Designing a nanobody against a phage tail assembly protein

The target is a phage tail assembly protein from bacteria, possibly a single domain of it, and the binder is a nanobody.

Target sequence: MKKNITLTINGDDIRFEVDNDDYNKFVNEMQPTSKVAPAQNFLMRTVVADDKDALKKLLELPGAGIDIVGNLVQEYTPALSITVGKSSVPPSE

Starting nanobody: QVQLQESGGGLVQAGGSLRLSCAVSGIIASDYTMYWYRQAPGKQRELVAIIFRPGATTYADSAKGRFTISRDNTKNTVYLQMDNLKPEDTAVYYCNAFRGDDDYWGQGTQVTVSS

Structure prediction before any mutation:
Amino acid sequence: MKKNITLTINGDDIRFEVDNDDYNKFVNEMQPTSKVAPAQNFLMRTVVADDKDALKKLLELPGAGIDIVGNLVQEYTPALSITVGKSSVPPSE
Amino acid sequence: QVQLQESGGGLVQAGGSLRLSCAVSGIIASDYTMYWYRQAPGKQRELVAIIFRPGATTYADSAKGRFTISRDNTKNTVYLQMDNLKPEDTAVYYCNAFRGDDDYWGQGTQVTVSS
Repeated sequence: MKKNITLTINGDDIRFEVDNDDYNKFVNEMQPTSKVAPAQNFLMRTVVADDKDALKKLLELPGAGIDIVGNLVQEYTPALSITVGKSSVPPSE
Repeated sequence: QVQLQESGGGLVQAGGSLRLSCAVSGIIASDYTMYWYRQAPGKQRELVAIIFRPGATTYADSAKGRFTISRDNTKNTVYLQMDNLKPEDTAVYYCNAFRGDDDYWGQGTQVTVSS
């Protein structure tokens, strides 16, 4: 079942539809020497069509893909927010 | 300058547990996406676990339910708790820090699981 998630990135709302298969593909594509492409593939597979162009512009920034994935994962599993040594910190970015 | 130093490996019987540590210096671990990879003899290095900058985690299928990645920001250290170890978990385990332009690797720590 897909989960609908909206991230606000640099003032733009980018909407995603994510399921467990999307995360499994991301993990299976991750290589020691190829981290950027699996992250970008995951994001482009899951972004809603109307928001693709906005996402593509954000992905021009170095390393943006993995950071966006990290925030998407955070929202996808909110019941498992785990912090080390601190109280919960609200998600942002 | 940047150093990722793994420790906590060793010999353990099947069903046992180990906790690996990755002591990080020269960078702040919470500014990076942190990974554990492993490489078994004759195999390619494969992903085990990820902890993203906001703290969310993802695991390879081989690790789900048995391994836990965590980060202690006060010690600038990333951990891999490995429970219910199996002989197929025998490998050199590597810590990796990645952020856009930066891709830092540790030297690895050997984990050997005997039957």

The site spans two largely helical stretches of the target, Y23 to V36 and P62 to Q74, with M30, Q31, P32, P62 and G63 in loops. Numbering is sequential along each chain, not by an antibody scheme. All structures and changes in binding here come from computation, not experiment. Each round mutates the working design, the best so far, and is compared with it.

Round 1. What does T57L/T58N do in CDR2? Prediction: it binds worse. Both threonines lie at the interface's edge, grazing target V73, with T58 also near V27. The variant cannot be placed reliably, so its contacts offer no explanation.

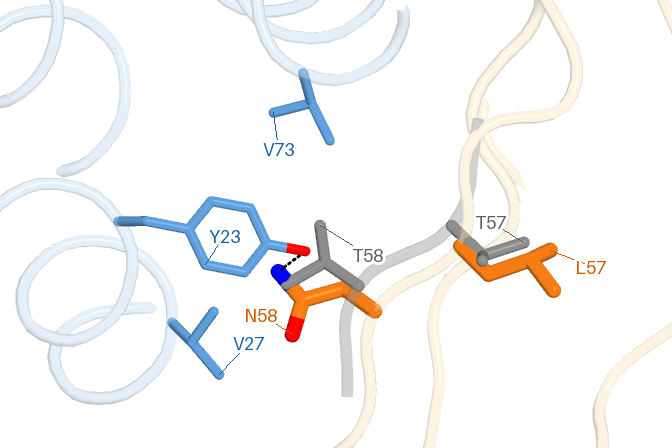
T57L/T58N near target Y23, V27 and V73, with old side chains gray, new ones orange and target residues blue. Dashes in these pictures mark polar contacts in a single prediction; the description keeps to bonds found in a majority of the models.

Round 2. How does F52Q/G55D fare in the same loop? Prediction: it binds far more weakly. Binder F52 rests on target F26, I66, V69, G70 and V73, while G55 skims Q74. No dependable pose emerges, but polar glutamine plausibly suits that hydrophobic patch poorly, and losing glycine may also strain the loop.

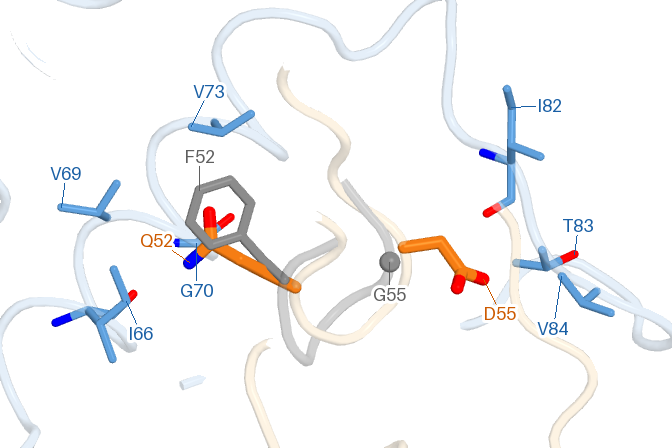
F52Q/G55D laid onto the earlier pose, with target I66, V69, G70 and V73.

Round 3. What follows from Y35H/N96P, in CDR1 and CDR3? Prediction: affinity is expected to fall. Binder Y35 packs against target M30 and K35, and N96 hydrogen-bonds to K35. The new arrangement is uncertain, though histidine offers a smaller ring and proline cannot supply that side-chain bond.

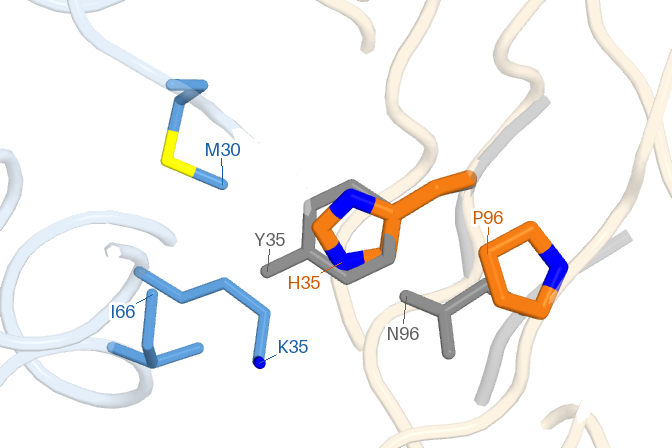
Y35H/N96P beside target M30, K35 and I66.

Round 4. What about T58V/G100L, in CDR2 and CDR3? Prediction: it binds better, and becomes the working design. Both original residues only brush the target. Valine, which swaps threonine's hydroxyl for a methyl, now packs against target Y23 and V73, and L100 reaches P62. Added nonpolar contact probably helps, though the credit cannot be divided.

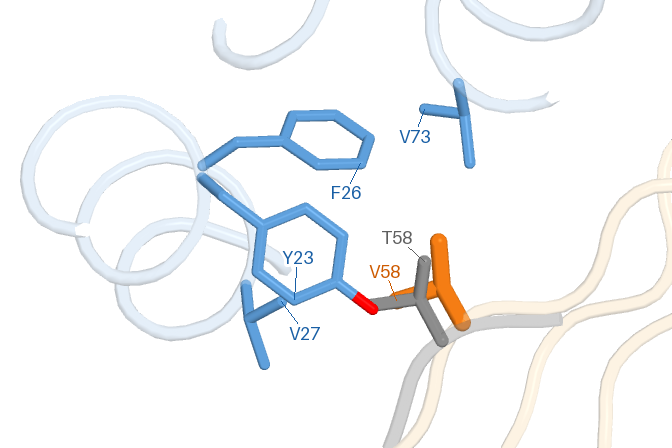
T58V among target Y23, F26, V27 and V73.

Round 5. How does T33W/I50L, in CDR1 and CDR2, compare? Prediction: the pair is computed to be strongly unfavorable. Before mutation, binder T33 sits against target I66, and I50 against F26. The variant's position is unresolved; tryptophan may be too bulky, or leucine's different branching may fit badly.

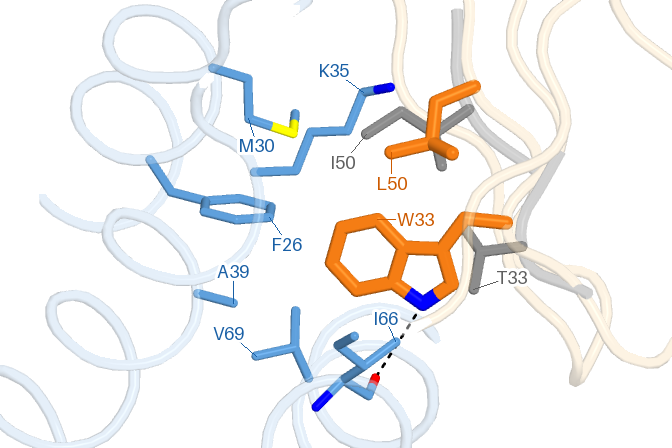
T33W/I50L with target F26, M30, K35 and I66.

Round 6. And T33F/Y59L? Prediction: it binds much worse. Phenylalanine replaces the threonine on target I66, while CDR2 gives up a tyrosine that scarcely meets Y23 and V27. Again there is no trustworthy pose. Both aromatic substitutions at 33 accompany large losses, suggesting limited room, although neither is tested alone.

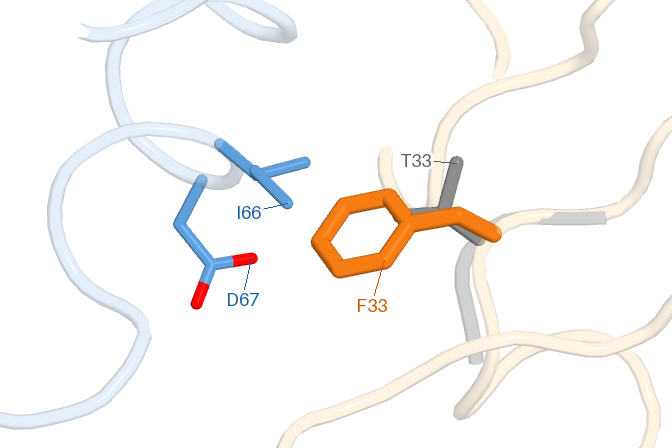
T33F beside target I66 and D67.

Round 7. What happens with A56L/F98Y? Prediction: affinity is expected to drop sharply. In CDR2, A56 nestles against target V73 and Q74; in CDR3, F98 lies on K35, V36 and I66. Both mutations add bulk where packing already exists, so crowding is possible, but the model is too uncertain to show it.

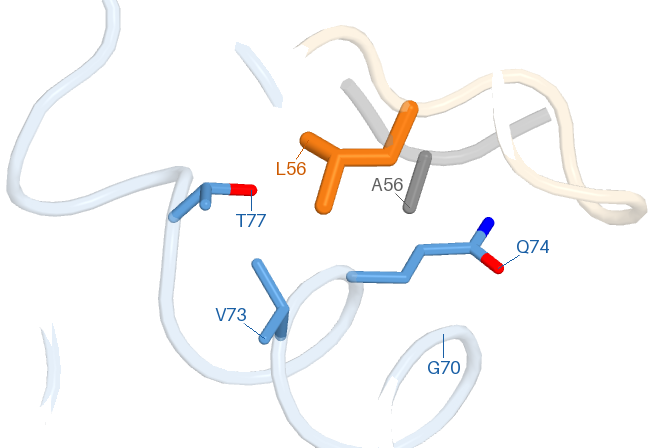
A56L near target G70, V73, Q74 and T77.

Round 8. Where does F52Y/P54N, both in CDR2, lead? Prediction: it binds more tightly, and is carried forward. Where proline lay against target G70 and N71, asparagine's amide hydrogen-bonds to the G70 backbone and to N71 and Q74. Y52 keeps I66, V69 and G70 but loses F26. Binder R53 also stops packing on D67, and A56 on V73. The new hydrogen bonds probably outweigh these losses.

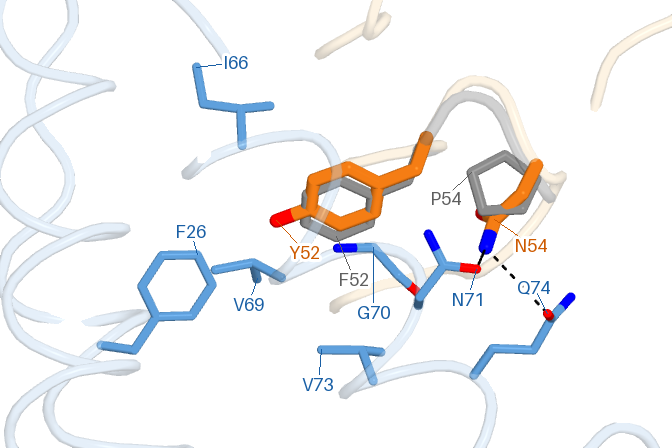
F52Y/P54N with target F26, I66, V69, G70, N71 and Q74.

Round 9. What is the effect of I50T/N54G? Prediction: it binds far worse. By now binder I50 only grazes target M30, as does its replacement. Glycine gives up the hydrogen bonds to G70, N71 and Q74, the likeliest cause. Elsewhere, binder Y35 loses its packing on M30, while V58 gains V27.

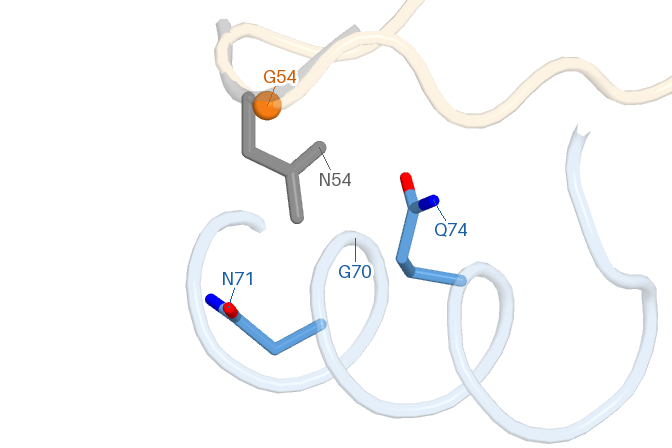
N54G opposite target G70, N71 and Q74.

Round 10. How does Y35N/R53Q fare? Prediction: a large reduction in affinity. The mutations remove the CDR1 ring lying on target M30 and K35, and the CDR2 charge that forms a salt bridge with D67. Either could matter, and no reliable pose is available to separate them.

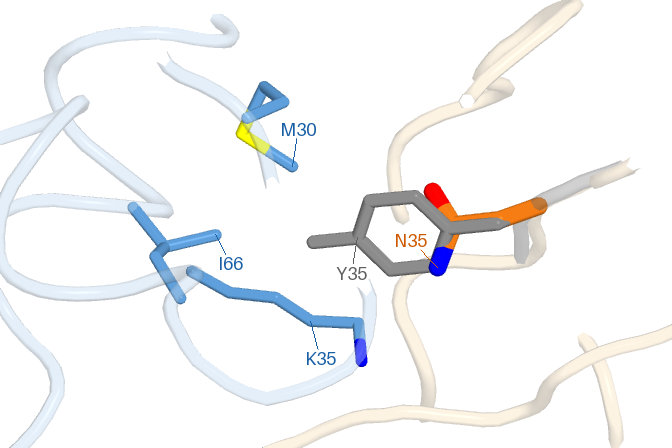
Y35N laid onto the earlier pose, with target M30, K35 and I66.

Round 11. What if the pairing is Y35N/F98L? Prediction: this too binds much more weakly. Both aromatic rings that pack against target K35 give way to smaller side chains. The variant's placement is doubtful, but it may leave the lysine's nonpolar stem, and neighboring M30, V36 and I66, poorly covered.

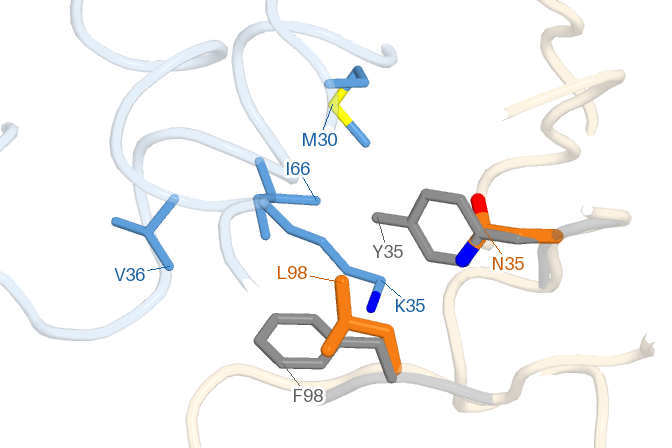
Y35N/F98L laid onto the earlier pose, with target M30, K35, V36 and I66.

Round 12. What does T33V/N54P do? Prediction: it is computed to be highly unfavorable. Valine keeps threonine's contact with target I66. The restored proline touches G70 but makes none of asparagine's hydrogen bonds. Binder A56 gains packing on V73, and V58 on V27, apparently too little to compensate.

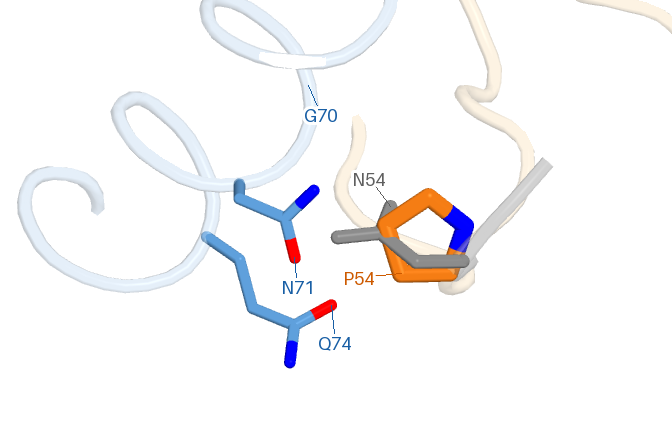
N54P beside target G70, N71 and Q74.

Round 13. How about R53E/Y59R in CDR2? Prediction: it binds worse. The salt bridge to target D67 becomes a close approach of negative charges, which probably repel. R59, like the tyrosine, hardly reaches Y23 and V27. Binder T33 also loses its packing on I66, Y37 its packing on K35, and N54 its hydrogen bond to Q74.

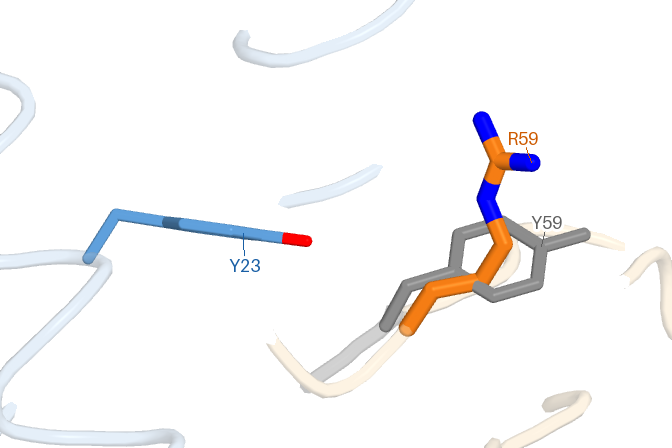
Y59R near target Y23.

Round 14. What comes of N54S/D103Y? Prediction: affinity is expected to be greatly reduced. Serine may be too short to bridge target G70, N71 and Q74 as asparagine does, and tyrosine lacks the charge for CDR3's salt bridge to K35. Without a credible pose, both explanations remain inferences.

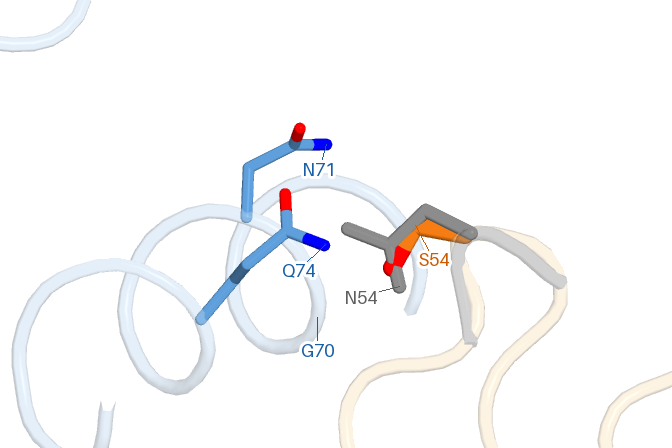
N54S laid onto the earlier pose, with target G70, N71 and Q74.

Round 15. How does I50V/Y52F compare? Prediction: it binds better, and becomes the working design. V50 packs against target M30, which isoleucine only skimmed, and F52 regains F26 while keeping I66, V69 and G70. Binder R53 packs on D67 again, though Y35 loses M30. N54 stays, which suggests that the gain in round 8 did not need the tyrosine.

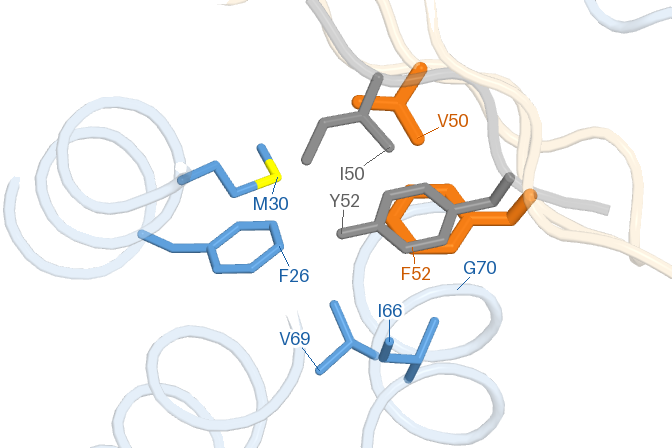
I50V/Y52F with target F26, M30, I66, V69 and G70.

Round 16. What does N54K/V58T bring? Prediction: it binds far more weakly. Lysine merely brushes target N71 and Q74, and asparagine's hydrogen bonds disappear. Threonine keeps valine's contacts with Y23 and V27 but not V73. Both losses may contribute.

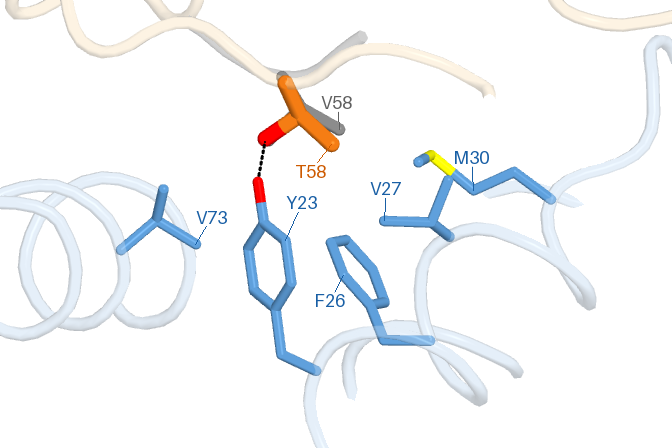
V58T among target Y23, F26, V27, M30 and V73.

The best design overall comes from round 15 and carries I50V/P54N/T58V/G100L. It is predicted to bind far better than the start, and its interface is modelled with confidence.

Final nanobody: QVQLQESGGGLVQAGGSLRLSCAVSGIIASDYTMYWYRQAPGKQRELVAVIFRNGATVYADSAKGRFTISRDNTKNTVYLQMDNLKPEDTAVYYCNAFRLDDDYWGQGTQVTVSS

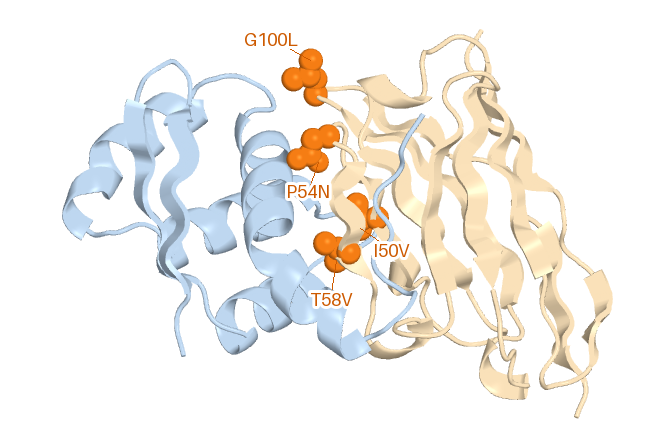
The final complex, with the target pale blue, the binder pale orange and side chains that differ from the start as orange spheres.

What does this target want from a binder? The predictions favor nonpolar side chains on its hydrophobic surface: F52 on target F26, I66, V69 and G70, V50 on M30, V58 on Y23, V27 and V73, and L100 on P62. They favor asparagine at binder position 54, hydrogen-bonding to G70, N71 and Q74, and opposite charges, with R53 facing target D67 and D103 facing K35. Binder Y35, F98 and N96 also surround K35, while framework Y37, R45, L47 and W105, never varied, cover the target's M30 to P32 loop.

Because mutations come in pairs, individual effects remain inferred. With that caution, the predictions argue against bulky residues at binder positions 33 and 56, a polar replacement for F52, negative charge at 53, replacing N54, and removing the rings or polar partners around target K35.